# Reading a nanobody interface: substitutions against a DUF3846 protein

The target was a DUF3846 domain-containing protein from Cytophagales, possibly a single domain of it.

Target sequence: MRLIKIDPNTQTIEYVESTGKLNSLRELIECRMIDVCARQDNGDSLTVDDEALFLEPQPFAFRFGNYGQPVHGIALLTGTDEEGRTAEPTMTLEEAQQCVEWMGNVYTSPSFTVVPLYDRVLMPGIYPN

Starting nanobody: ELQLVESGGGLVQAGGSLTVSCAASGFTISRYAIGWSRQAPGKERELVAYIGLRGNPIYEDTVKGRFTISRDNAKNTLYLQMNSLKPEDTAMYYCARYFGGRWGLDYWGQGTQVTVSG

Computed backbone of the complex, before any changes:
Amino acid sequence: MRLIKIDPNTQTIEYVESTGKLNSLRELIECRMIDVCARQDNGDSLTVDDEALFLEPQPFAFRFGNYGQPVHGIALLTGTDEEGRTAEPTMTLEEAQQCVEWMGNVYTSPSFTVVPLYDRVLMPGIYPN
Amino acid sequence: ELQLVESGGGLVQAGGSLTVSCAASGFTISRYAIGWSRQAPGKERELVAYIGLRGNPIYEDTVKGRFTISRDNAKNTLYLQMNSLKPEDTAMYYCARYFGGRWGLDYWGQGTQVTVSG
């Protein structure tokens, strides 16, 4: 299936081929674990690196449409079929380009994660000391 | 001591249902990305379903609509409810904890066998 890859490091937006399997999505995003965010009314969404905010350094970021926080790292624009499976996005390449604003090297605080006490030494800005 | 112990595997007929469980000790499962992988004989291990750091369940497309991942934080236990089972679901099912970044480590259980006949 043909997906749209958004790469903030190269500032490129392009079609890519994928099987739609989790392994193919992870390889294209260059991550170990994916997450889904920025759900659109047309059934499209972004597939992203679940771990991006914990990388050092955090990868470069972009804003996508009206989604309220920066997206870090490579993302795939993916659609959804009637069974909830990965499908080709409804958005065209041109529509995707209009949704993306490159942010470069910014930091986004991981506000949703509680980490074990020994990990607090590694990321002191996230946890109480 | 960190442990992941899978249970609930067995033999089931095609079209049947089975729930596998993973009891975690030594850490709190709600603070990590945690999920299920499987490995069939002669094949590479593949990710089946997991709950990510933001709490969203993520499924391999081949199991969407048939499998449901859940966790019980009070029991520190992860579940995979498998419905409409097919012979191609036959595999050893492994519970796994993931955490990225420079200070997290992956952990795996010993697995539980699921065999779908027919």

Numbering is sequential along each chain and follows no antibody scheme. The site included the target stretch R32, M33, I34 and D35, where opposite charges flank two hydrophobic side chains, along with acidic D50 and E51 and aromatic F54.

All structures and effects described here are computed predictions, untested in the laboratory. Each step was compared with the template, meaning the best design up to that point.

## Step 1: W103P

Binder W103, in CDR3, had no stable contact with the target. Proline there ranked higher and entered the template.

P103 rested against target R32, and its ring may have steadied the loop. The binder also moved: its R54 met target D35 and its D61 met target K21, while its E60 left target K21 and L22.

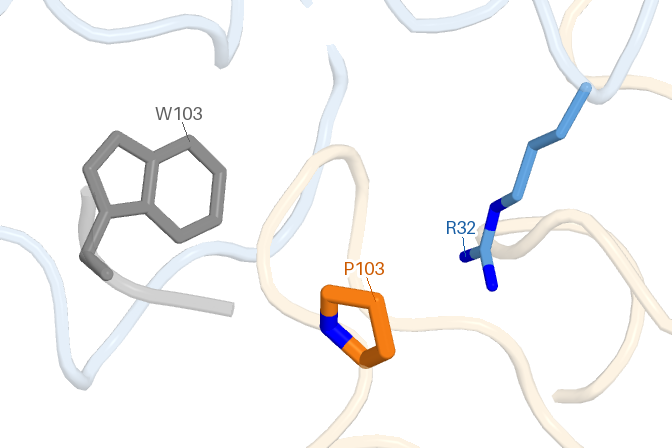
W103P near target R32, with the old binder overlaid on the new pose (old side chain gray, new orange, target blue). These views use one predicted model apiece and draw its polar contacts as dashes; a bond that most other predictions lack is treated as absent in the text.

## Step 2: R102I/P103Q

In CDR3, R102 formed a salt bridge with target E56, and P103 touched target R32. Replacing both brought a large predicted loss, so the template stayed.

The variant could not be placed reliably on the target, and neither substitution could be blamed alone.

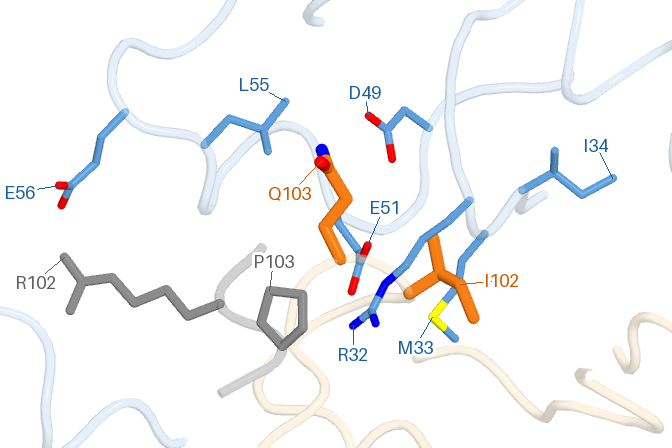
R102I/P103Q overlaid on the template pose, near target R32, E51 and E56.

## Step 3: F99D/R102S

This CDR3 pair replaced F99, which grazed target Y118, and R102, the partner of target E56. The ranking was essentially unchanged, and the template was retained.

In a shifted pose, the D99 backbone hydrogen-bonded to target R32, which S102 only brushed. The R102 salt bridge was probably dispensable, although new contacts may have offset its loss.

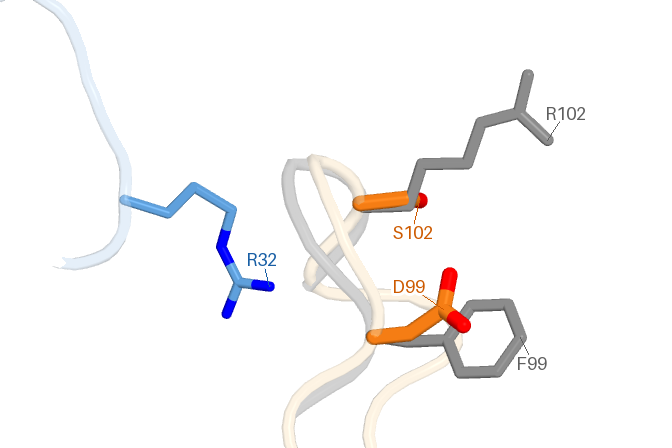
F99D/R102S near target R32, with the old binder overlaid on the new pose.

## Step 4: G52S

G52, in CDR2, made only glancing contact with target D35 and D50. With serine, the modelled interaction got much stronger, and the variant became the template.

S52 lay against target D35 and hydrogen-bonded to it. A small hydroxyl side chain suits a nearby carboxylate, and this apparently outweighed a lost salt bridge between binder R54 and target D50.

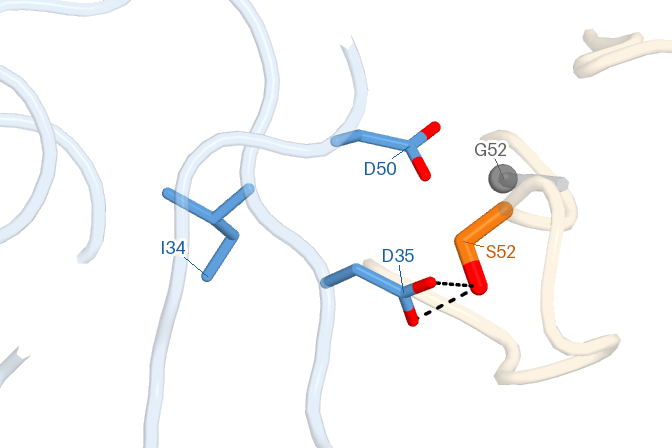
G52S beside target I34, D35 and D50.

## Step 5: Y50W

Y50, in CDR2, leaned on target M33 and hydrogen-bonded to the backbone of target I34. Tryptophan ranked far lower and was dropped.

No dependable pose emerged. Tyrosine likely supplied both a ring for methionine and a well-placed hydroxyl, a pairing the larger indole could not reproduce.

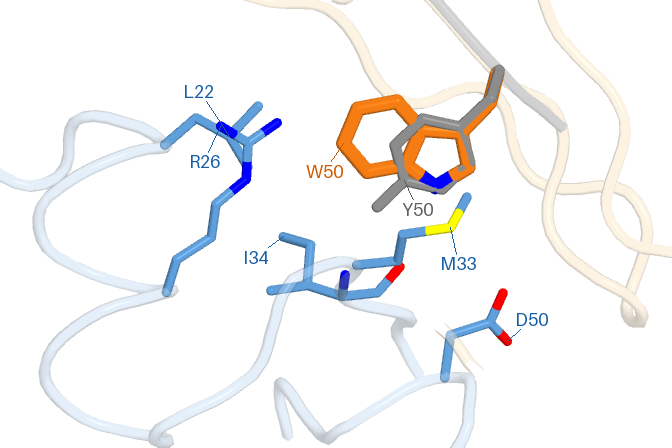
Y50W overlaid on the template pose, near target M33 and I34.

## Step 6: G101A/P103L

The backbone of CDR3 residue G101 hydrogen-bonded to target E51, while P103 contacted target R32. The double variant was predicted to bind much worse, leaving the template in place.

Its position on the target was uncertain. Glycine permits unusual backbone angles and proline restricts them, so either substitution could have reshaped the loop.

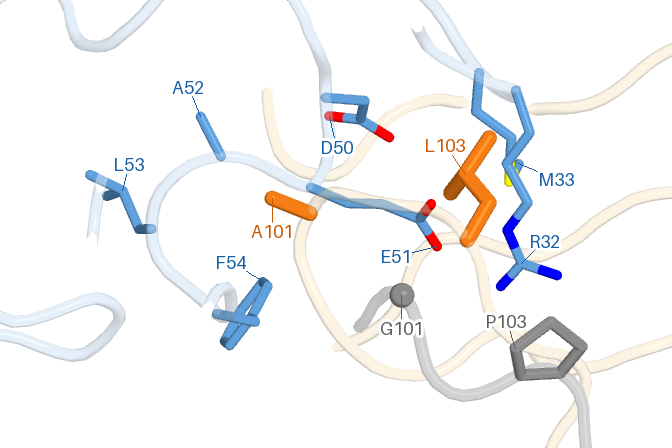
G101A/P103L overlaid on the template pose, near target R32, E51 and F54.

## Step 7: L105E

L105, in CDR3, had no persistent partner on the target. Glutamate gave a predicted loss and was not kept.

E105 found no partner either, but the pose moved. Some contacts formed elsewhere and others disappeared, including a salt bridge from binder E60 to target R26. Direct contacts at position 105 did not explain the result.

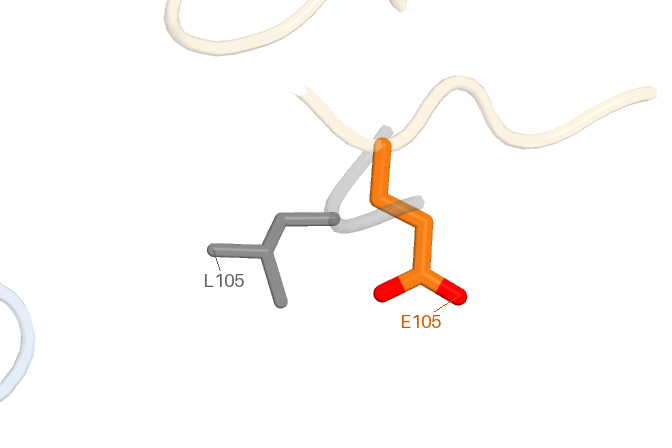
L105E, with no target residue close enough to draw.

## Step 8: Y59V/Y98E

Y59 in CDR2 lightly touched target L22, and Y98 in CDR3 sat against target M33. Exchanging both tyrosines made the modelled interaction far weaker, and the template stood.

There was no trustworthy pose to inspect. A carboxylate would plausibly suit methionine poorly, but a contribution from Y59V could not be excluded.

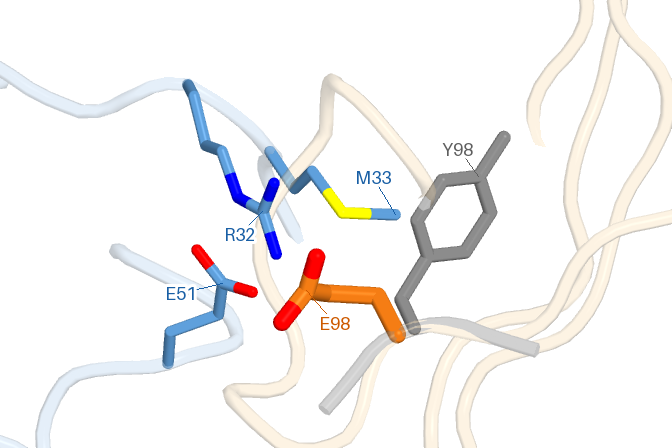
Y98E overlaid on the template pose, near target R32, M33 and E51.

## Step 9: D106S

D106, in CDR3, formed a salt bridge with target R32. The serine variant ranked much lower and was set aside.

S106 held no lasting contact, and the binder shifted. This suggested that charge pairing with target R32 helped anchor CDR3, a job neutral serine could not do.

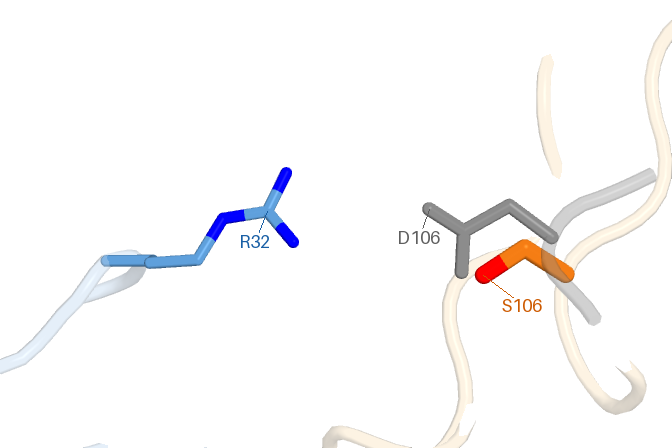
D106S beside target R32.

## Step 10: L53H/G100P

L53, in CDR2, touched target D50 and F54, and its backbone hydrogen-bonded to that aspartate. G100, in CDR3, scarcely reached target E51 and F54. Together the substitutions produced a predicted gain, and both joined the template.

H53 preserved leucine's contacts and added a side-chain hydrogen bond to target D50. P100 settled against target E51 and F54, and the backbone of binder F99 bonded to target R32. The added polar contact, the closer packing or both may have helped.

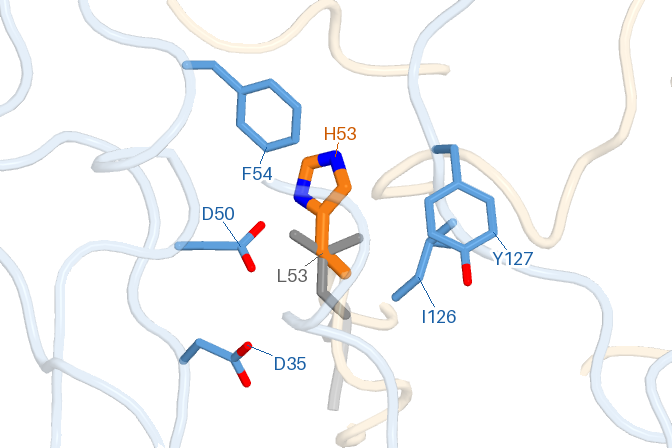
L53H near target D35, D50, F54 and I126.

## Step 11: Y50L/N56V

In CDR2, Y50 engaged target M33 and the I34 backbone, while N56 hydrogen-bonded to target D35, R39 and the V36 backbone. A large predicted loss followed their replacement, so neither substitution was kept.

The complex could not be modelled with confidence. Leucine and valine side chains cannot form hydrogen bonds, which was a likely cause, though their shares remained unresolved.

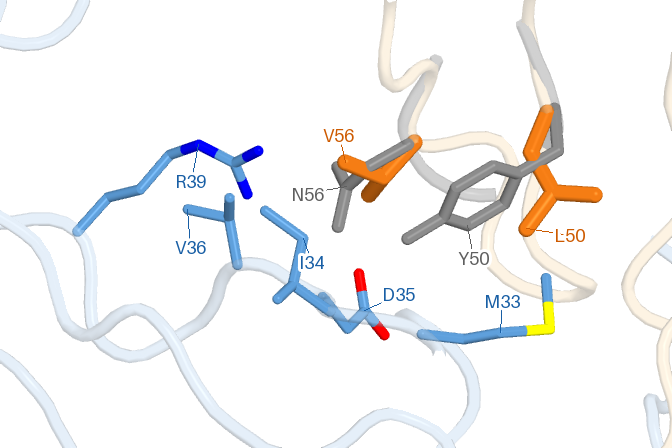
Y50L/N56V overlaid on the template pose, near target M33, I34, D35, V36 and R39.

## Step 12: Y98F/P103Y

CDR3 residues Y98 and P103 lay against target M33 and R32, respectively. This variant was predicted to bind worse, and the template held.

F98 still touched target M33, but Y103 had no regular contact, and the backbone bond from binder F99 to target R32 vanished. A looser hold on that arginine was a plausible cause, although removing the Y98 hydroxyl may also have mattered.

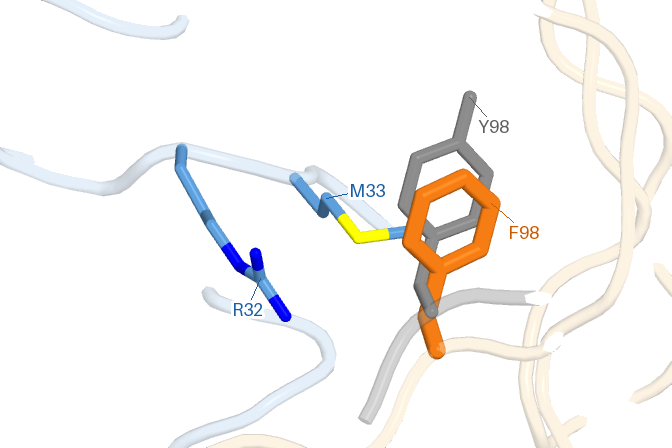
Y98F beside target R32 and M33.

## Step 13: Y98L

Here binder Y98, the neighbor of target M33, was changed alone. Leucine ranked far below the template and was discarded.

L98 still reached the methionine, but in an altered pose. Hydrophobic contact alone therefore seemed insufficient, and the broad aromatic ring may have helped orient the binder.

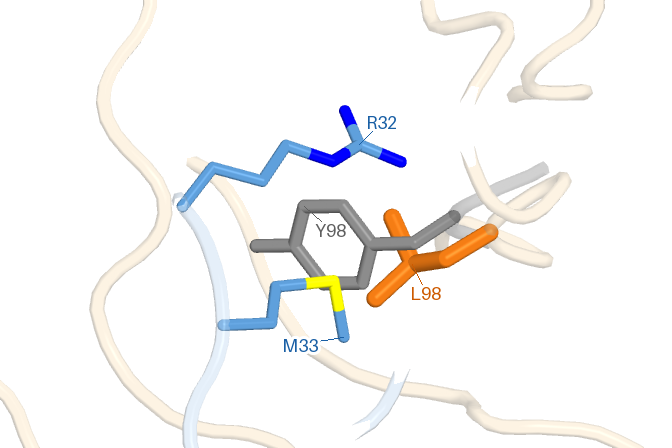
Y98L beside target R32 and M33.

## Step 14: S52H

Binder S52 nestled against target D35 and hydrogen-bonded to it. The modelled interaction got much weaker with histidine, so serine stayed.

No reliable placement was found. Histidine can also donate a hydrogen bond, so bulk was the likelier problem in a space that had accommodated glycine and serine.

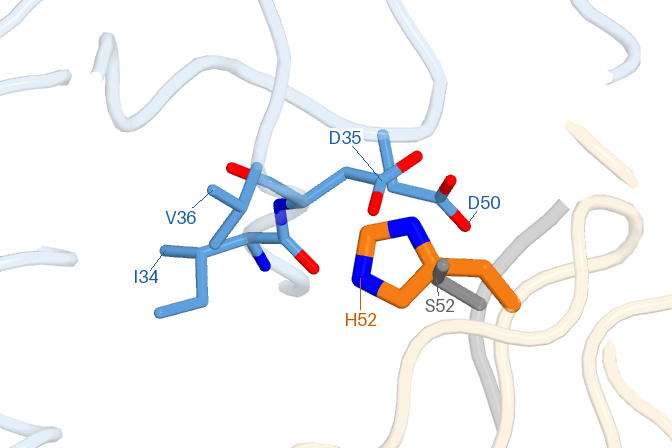
S52H overlaid on the template pose, near target I34, D35, V36 and D50.

## Step 15: P100W/P103E

Of the CDR3 prolines, P100 contacted target E51 and F54, and P103 contacted target R32. Replacing them caused a large predicted loss, and both remained in the template.

W100 retained only target F54, and E103 formed no steady contact despite a charge complementary to arginine. As the pose shifted, binder R54 lost its backbone bond to target D35 and its contact with C37, and binder N56 lost target R39. Changing CDR3 thus appeared to disturb CDR2 as well.

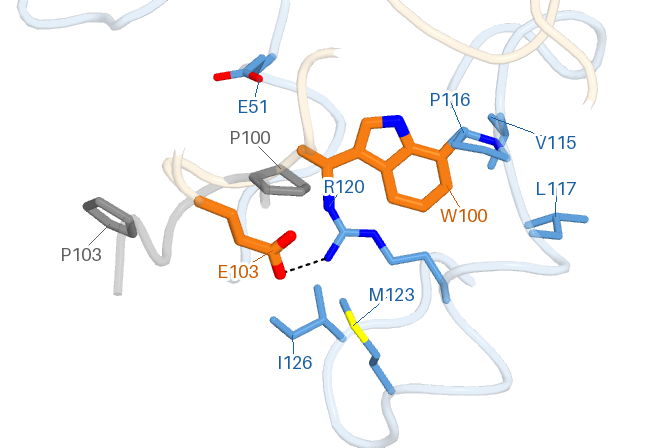
P100W/P103E with target residues including E51, P116, L117 and I126.

## Step 16: N56D

The amide of binder N56 hydrogen-bonded to target D35, R39 and the V36 backbone. The aspartate variant was predicted to bind far worse and was not adopted.

D56 lost those bonds and brought a negative charge close to target D35, while binder R54 also lost contacts. Since asparagine and aspartate are similar in size, repulsion and the missing hydrogen-bond donor were the probable causes.

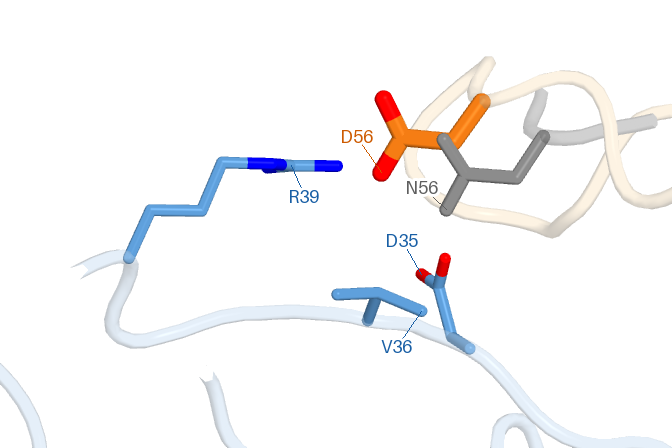
N56D beside target D35, V36 and R39.

## The resulting design and the target's preferences

The best design carried G52S/L53H/G100P/W103P. It ranked far higher than the start, with a confidently predicted interface.

Final sequence: ELQLVESGGGLVQAGGSLTVSCAASGFTISRYAIGWSRQAPGKERELVAYISHRGNPIYEDTVKGRFTISRDNAKNTLYLQMNSLKPEDTAMYYCARYFPGRPGLDYWGQGTQVTVSG

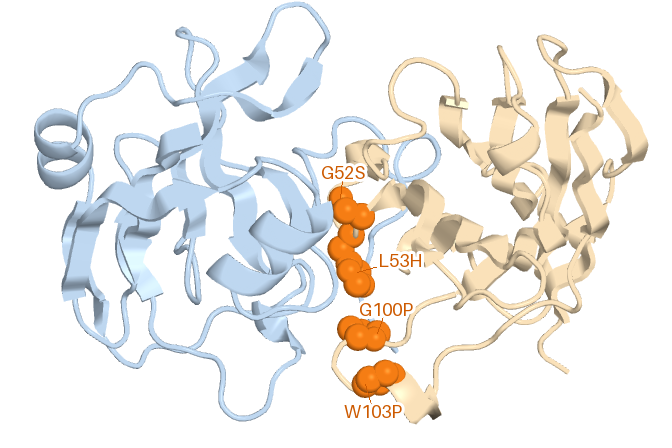
The final complex, with the target pale blue, the binder pale orange and side chains that differ from the start as orange spheres.

In CDR2, the predictions favored hydrogen-bonding side chains of the right size: tyrosine at 50 for target M33 and the I34 backbone, a small serine at 52 for target D35, and a neutral amide at 56 for target D35, V36 and R39. Binder R54 added a salt bridge to target D35. Histidine at 53, facing target D50 and F54, was favored jointly with proline at 100.

In CDR3, they favored an aromatic ring at 98 against target M33, with proline at 103 and aspartate at 106 holding target R32. Binder P100 and G101 engaged target E51, although neither was varied alone.

The predictions argued against bulk at binder position 52, negative charge at 56 or 105, and loss of the charge at 106. Replacing Y50, the ring at 98 or the CDR3 prolines was also disfavored in every combination tried.